The binder covers a mostly helical surface of a DUF4375 domain-containing protein from Sphingomonadaceae, where a hydrophobic patch is bordered by charged side chains and loops. All structures are computed, and every statement about binding rests on a predicted rating of the interface rather than a measurement.

Target sequence: MLSGLLLLSIAVMPQEGRPTDGLLRIENLDCVSSNIPADKAQIYYDMTRDGRERDAFLAAGEATRPCQQAHQWTDLETRNAFRVALMDGWLLHENLIEKIRNLGDFMPFLDKFYTDNAAPDGRHLLEAAYRSGKVDRELTEAGYPEDPELRRLAHDYWEWRGTLRMIEDDFRNGILGR

Starting binder sequence: MSRRAEGRSIFSIFMIARIQAYLEQNPDLSEEKIEAIREKVSENLPPEDQEVVEEIIEEYLEENR

Structure prediction before any mutation:
């Protein structure tokens, strides 16, 4: 909805924008993901799904080391920047990119709902909101479609945003804080 | 390690991965910090994923006495 002419240009060049463009709060956190081709991001995500994130991270050294050096990141900070690329791999694996783009005007509502209801790690309070019926009620009140696939998409969107938030929190503070 | 082949959420996958990485980079964690990790796990993961992390913690403790 930003601009019809701009949208036409972007539709021709969707691969120009990364899925996380404009969503990250930490400057330069997308450095590693910009160095990793999409097919490699999927491979590294598949390895991480199998419990082999360390192997994937070591294999990605050509992508991660320049960013670590340029930004003076610790190993854990660098690992979190690598996870941004893994999220791209996940979106591709799940075929979610176009679906998320099609959320349109619901995206600000979903963002606000997440911010208002998320615990520090992003997931605990949404579980309570799901169990209480608050999610379904407030989606319906906002006019979000009741179609089960679209309701699952809202859930996938929050999983994506919550996981990105967790990555950023870990980058800033580590898993235990401070 | 196959709990449910298709059931683990992306949040769980990355929570487990970040715990593994943290333990890998911090070989001398105190008992208090290990318990803080367990608390965070219990607050955020379903039981089957909690079991995965507990196996990771047990391996860590075995290796880093």

In this 65-residue minibinder, the first helix lays Ile10, Phe11 and Phe14 across the patch, which includes target Tyr45, Met87, Trp90 and Met166. The second helix meets target loop residues Ile175 and Leu176. Each variant is compared with the parent sequence, the best design up to that point.

## Variant 1: S9N and I10F

Together, S9N and I10F sharply decrease predicted affinity, and no reliable binding mode emerges. In the parent, Ser9 only grazes target Glu159, whereas Ile10 packs against target Tyr45, Met87, Trp90 and Glu159. A phenyl ring may be too bulky there, although the two effects cannot be separated.

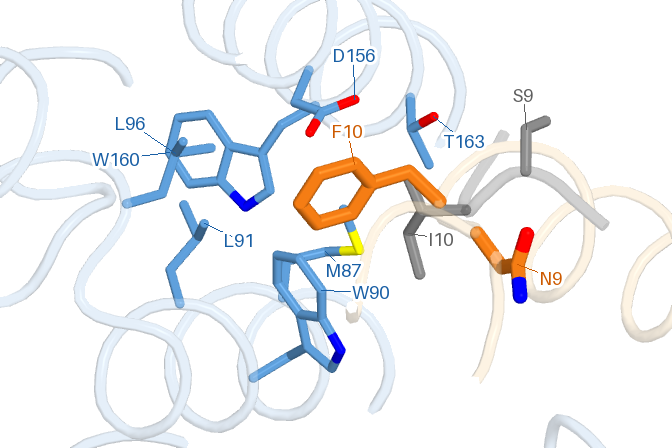
I10F and S9N near target Met87, Trp90 and Trp160, with old side chains gray, new ones orange and target residues blue. Dashes in these pictures mark polar contacts in a single prediction; some don't hold up in repeat predictions, and the text doesn't count them.

## Variant 2: F14K

F14K is expected to reduce affinity. Phe14 sits mid-interface against target Tyr45, Thr48, Arg83, Leu86, Met87 and Thr163. With lysine, the binder docks differently, forming salt bridges to target Asp30 and Asp88. The largely nonpolar site probably cannot accommodate a charge.

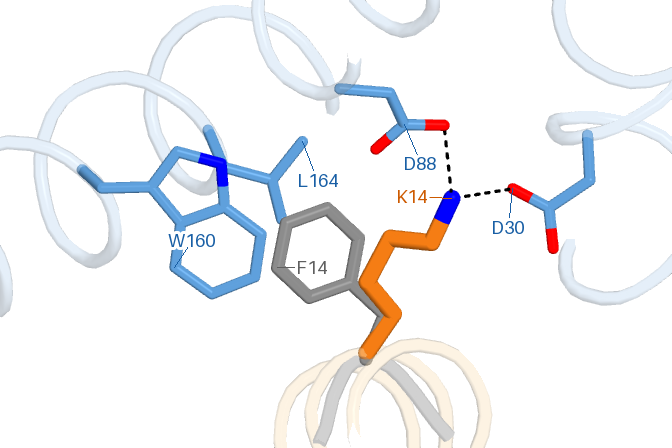
F14K with target Asp30, Asp88, Trp160 and Leu164, the parent overlaid on the new pose.

## Variant 3: Q20L and E24Y

Predicted affinity falls steeply with Q20L and E24Y, leaving no dependable model of the complex. Gln20 only brushes target Gly51, while Glu24 forms salt bridges with target Arg54 and Arg79. Tyrosine lacks that charge, but this pair cannot show which substitution is responsible.

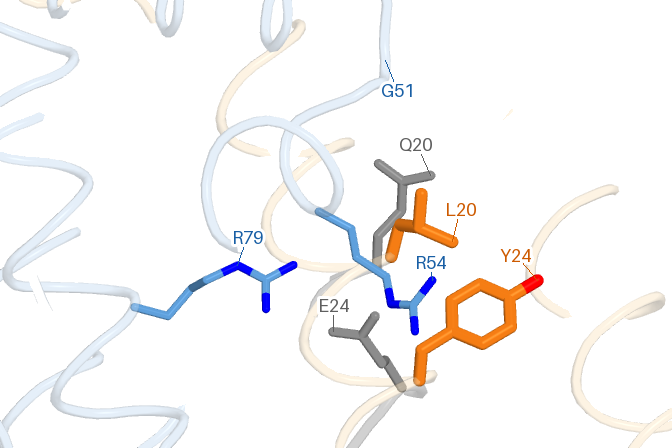
E24Y and Q20L on the parent pose, with target Gly51, Arg54 and Arg79.

## Variant 4: S12D and I37T

The combination of S12D and I37T decreases predicted affinity. Asp12 gains a salt bridge to target Arg123 where serine had no stable contact. However, Thr37 retains little of isoleucine's packing on target Leu176, and neighboring contacts rearrange. The lost nonpolar packing may outweigh the new ion pair.

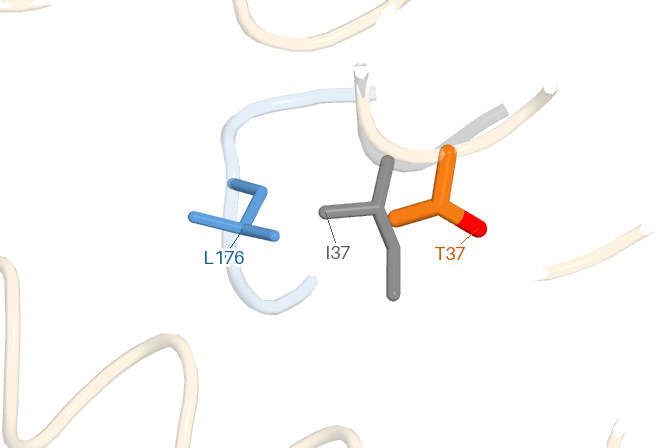
I37T beside target Leu176, the parent overlaid on the new pose.

## Variant 5: F14Q and E43T

F14Q with E43T is expected to reduce affinity greatly, and the binder's placement becomes uncertain. Glu43 lies at the margin, scarcely reaching target His124. The likelier cause is therefore the polar amide replacing Phe14 against target Leu86 and Met87.

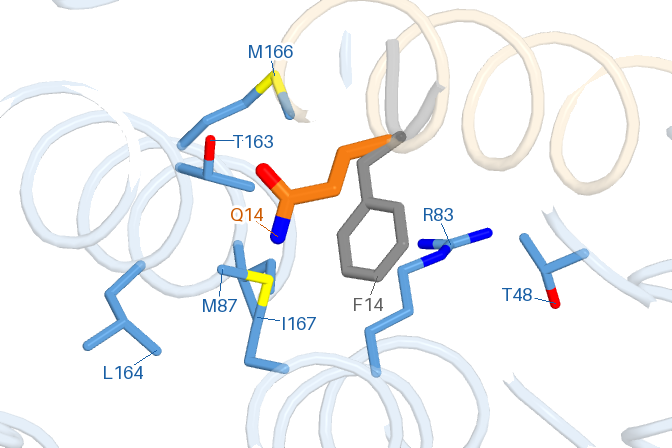
F14Q on the parent pose, near target Arg83, Met87 and Thr163.

## Variant 6: R3I and Q25L

With R3I and Q25L, predicted affinity increases. Position 3, in the binder's N-terminal loop, makes no persistent target contact before or after. Leu25, on the first helix, loses glutamine's packing on target Leu76 in this model. The contacts do not explain the gain. Both substitutions enter the parent sequence.

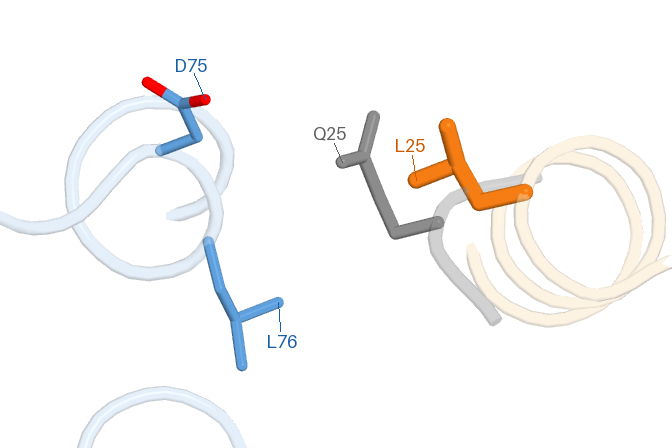
Q25L near target Asp75 and Leu76.

## Variant 7: F11S

F11S causes a large decrease in predicted affinity. In the current parent, Phe11 packs against target His124, Leu125, Gly162, Thr163 and Met166, while serine only skims Glu159 and Thr163. Binder Met15 also loses target Met166. The ring appears to supply nonpolar bulk that a small hydroxyl side chain cannot.

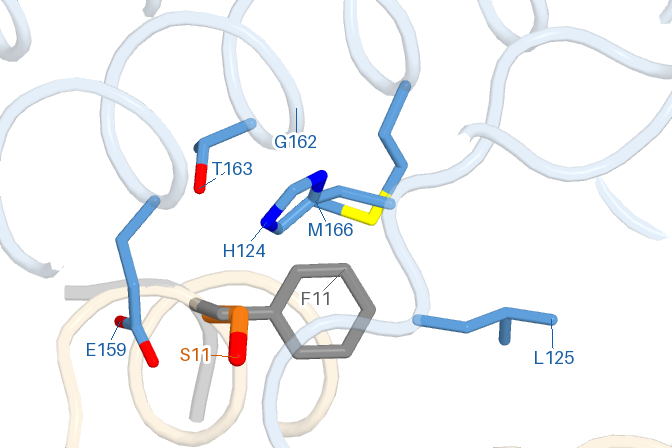
F11S with target His124, Leu125, Thr163 and Met166.

## Variant 8: K33A

Predicted affinity decreases with K33A. Lys33, on the second helix, rests against target Leu176, presumably through its aliphatic portion. Alanine hardly reaches that leucine, and binder Lys40 loses it too, suggesting that side-chain length helps hold this edge.

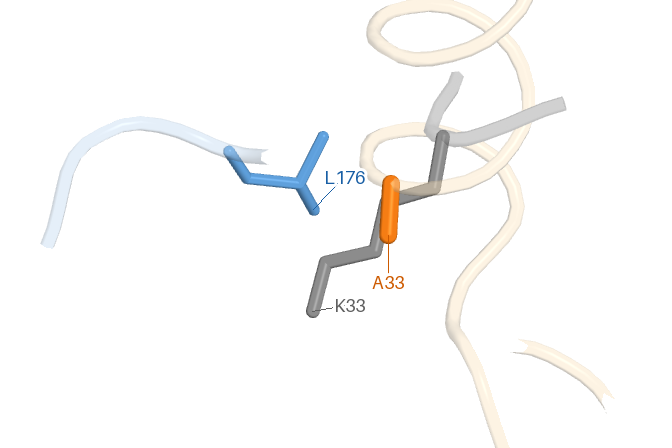
K33A beside target Leu176.

## Variant 9: F14S and A21L

The F14S and A21L pair is expected to reduce affinity severely and yields no credible docking. Serine is probably too small and polar to fill the Phe14 site. Leucine also adds bulk where Ala21 lightly touches target Glu53, Arg79 and Arg83, so either could contribute.

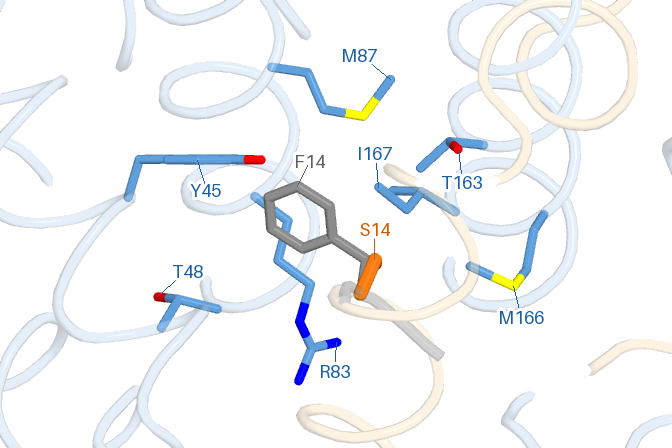
F14S on the parent pose, near target Tyr45, Arg83 and Met87.

## Variant 10: S9K and I37V

Predicted affinity decreases sharply for S9K with I37V, and the binding mode is unresolved. In this parent, Ser9 hydrogen-bonds to target Glu159 just before the first helix, and Ile37 grazes target Leu176. Lysine may disturb the start of the helix, but its effect is not isolated from valine's.

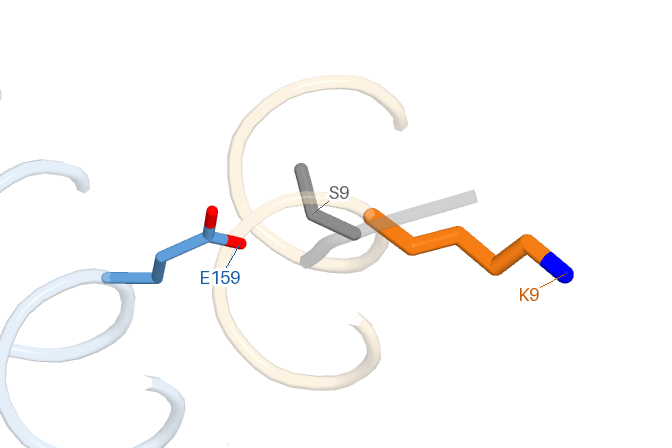
S9K on the parent pose, beside target Glu159.

## Variant 11: R18G

R18G is expected to enhance affinity. Arg18 packs on target Met166 and Ile175 and forms a salt bridge with Asp170, whereas glycine makes only glancing contact. Elsewhere, binder Ile10 gains a backbone hydrogen bond to target Glu159 and packing on Thr163. Removing the long side chain may let the helix seat better. Gly18 is carried forward.

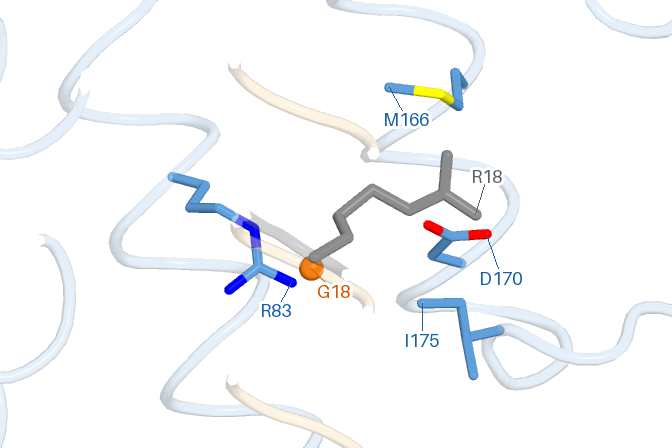
R18G with target Arg83, Met166, Asp170 and Ile175.

## Variant 12: L25F

L25F leaves predicted affinity essentially unchanged. Leu25 now packs against target Asp75 and Leu76, and phenylalanine does the same, so the larger ring seems to add little at this edge. The parent keeps leucine.

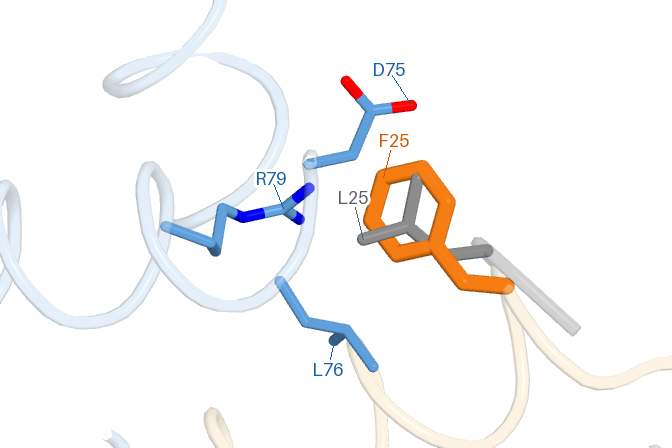
L25F with target Asp75, Leu76 and Arg79.

## Variant 13: F14M and Q20M

Predicted affinity increases with F14M and Q20M. Met14 preserves most of phenylalanine's packing, giving up target Thr48 and Ile167, and adds a backbone hydrogen bond to target Arg83. Met20 just reaches target Gly51, where glutamine had no lasting contact. Binder Ser9 and Ile10 lose their hydrogen bonds to target Glu159.

Unlike lysine, glutamine or serine, methionine keeps position 14 large and nonpolar, and its flexibility may improve the fit. Neither substitution can be credited alone, and both join the parent sequence.

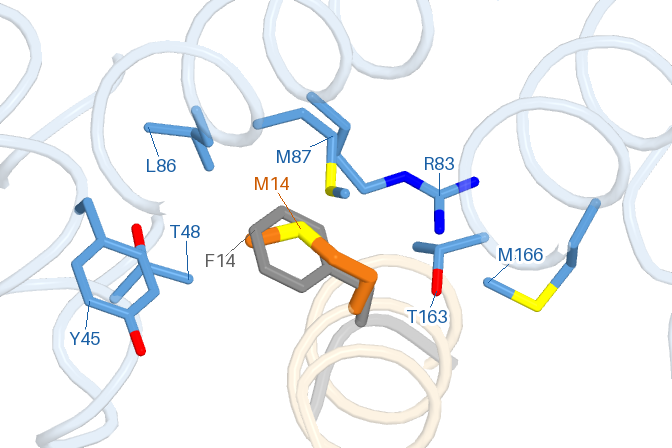
F14M with target Tyr45, Arg83, Leu86, Met87 and Thr163.

## Variant 14: I3T and A21Q

I3T with A21Q is expected to have little effect on affinity. Position 3 stays free of stable target contacts, and Gln21 packs on target Arg79 as alanine does. Binder Met20 and Leu25 pick up contacts without evident benefit, and the parent is retained.

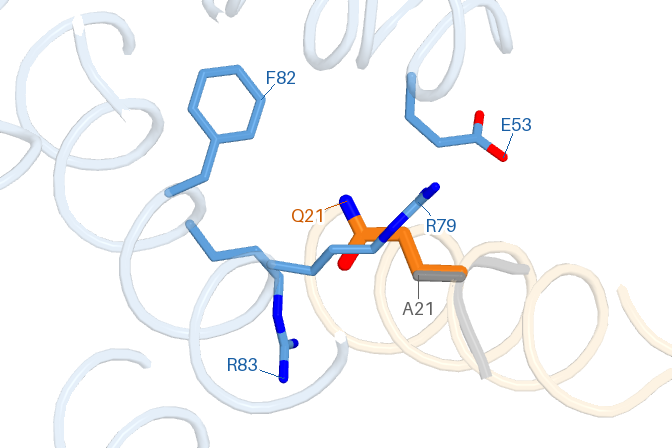
A21Q with target Glu53, Arg79, Phe82 and Arg83.

## Variant 15: E24Y and E43S

Predicted affinity holds steady with E24Y and E43S, and neither is adopted. Tyr24 gives up glutamate's salt bridge to target Arg79 but hydrogen-bonds to target Arg54, perhaps an even exchange. Ser43, like glutamate, only brushes target His124. The predicted loss in variant 3 may thus reflect Q20L or the earlier background.

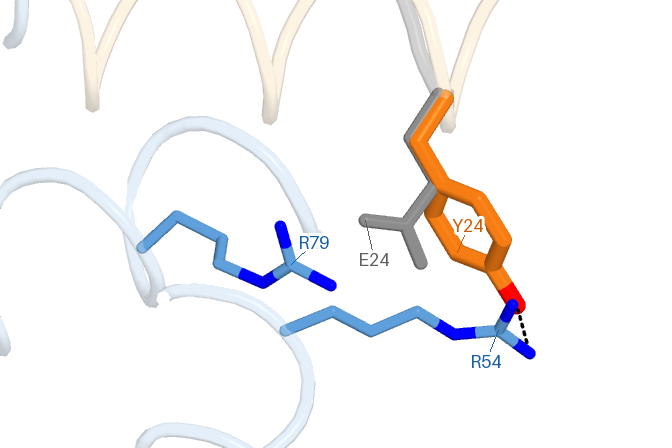
E24Y with target Arg54 and Arg79.

## Variant 16: L25F and K40I

Combining L25F and K40I produces no appreciable change in predicted affinity. Phe25 extends leucine's packing to target Arg79. Ile40 forfeits lysine's salt bridge to target Asp170 and its hydrogen bond to the target Ile175 backbone. Those bonds are either dispensable or offset here. The parent stands.

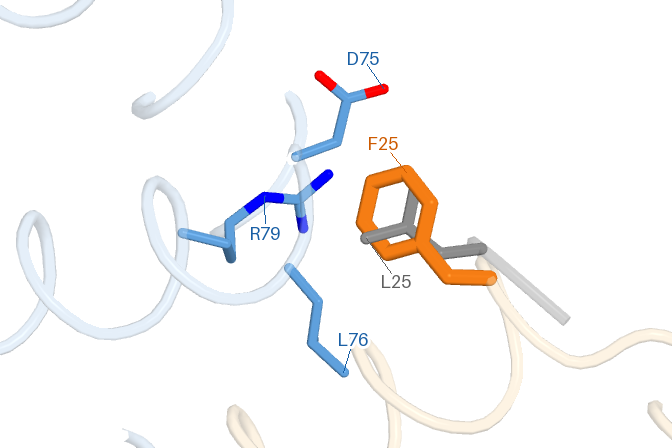
L25F with target Asp75, Leu76 and Arg79.

## Variant 17: I3L

For I3L, predicted affinity stays about the same. Neither isomer engages the target consistently from this loop, and isoleucine is kept.

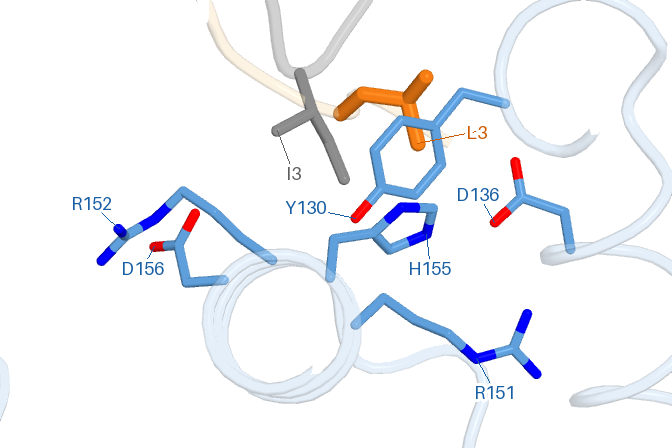
I3L with target Tyr130, Arg151, Arg152 and His155.

## Variant 18: I19Y and K40I

I19Y and K40I are expected to leave affinity at a similar level. Tyr19 packs on target Ile175 and Leu176, where isoleucine barely reaches Ile175. Ile40 trades lysine's polar bonds for packing on target Leu176 and Arg178, and binder Ala36 loses Leu176. Gains and losses may balance, and neither substitution is retained.

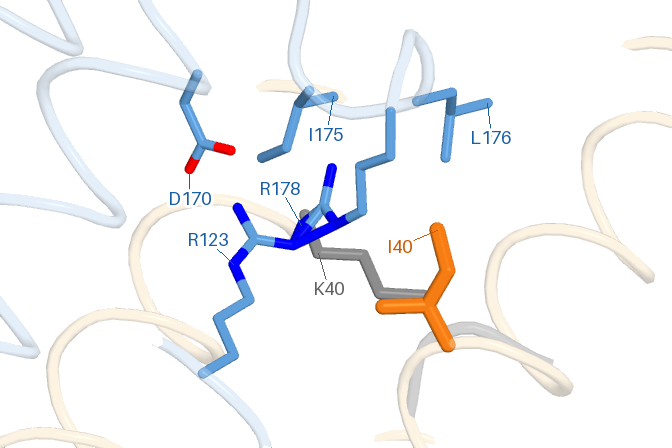
K40I with target Asp170, Ile175, Leu176 and Arg178.

## Final design and target preferences

The best design is variant 13, which carries R3I, F14M, R18G, Q20M and Q25L. Its interface is modelled with confidence, and its predicted affinity is far above that of the starting binder.

Final binder sequence: MSIRAEGRSIFSIMMIAGIMAYLELNPDLSEEKIEAIREKVSENLPPEDQEVVEEIIEEYLEENR

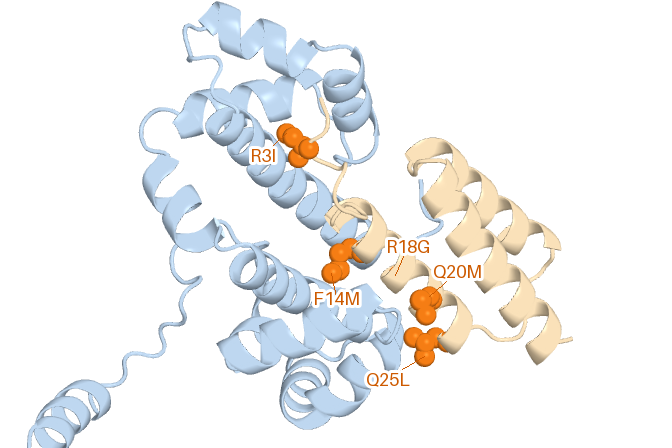
The final complex, with the target pale blue, the binder pale orange and side chains that differ from the start as orange spheres.

The predictions favor a nonpolar face on the binder's first helix. Ile10 fits against target Tyr45, Met87 and Trp90, the large ring of Phe11 covers target Thr163 and Met166, and methionine or phenylalanine at position 14 fills the site by target Leu86 and Met87. Glycine is preferred to arginine at position 18, despite the lost salt bridge. On the second helix, the long Lys33 side chain, and possibly Ile37, support packing on target Leu176. Binder positions 3, 24, 25, 40 and 43 tolerate alternatives in the later backgrounds.

The substitutions to avoid, by these predictions, are serine at position 11, charged or polar residues at position 14, and alanine at position 33. Replacing Ser9 or enlarging Ile10 also looks unfavorable, although that evidence comes only from paired substitutions.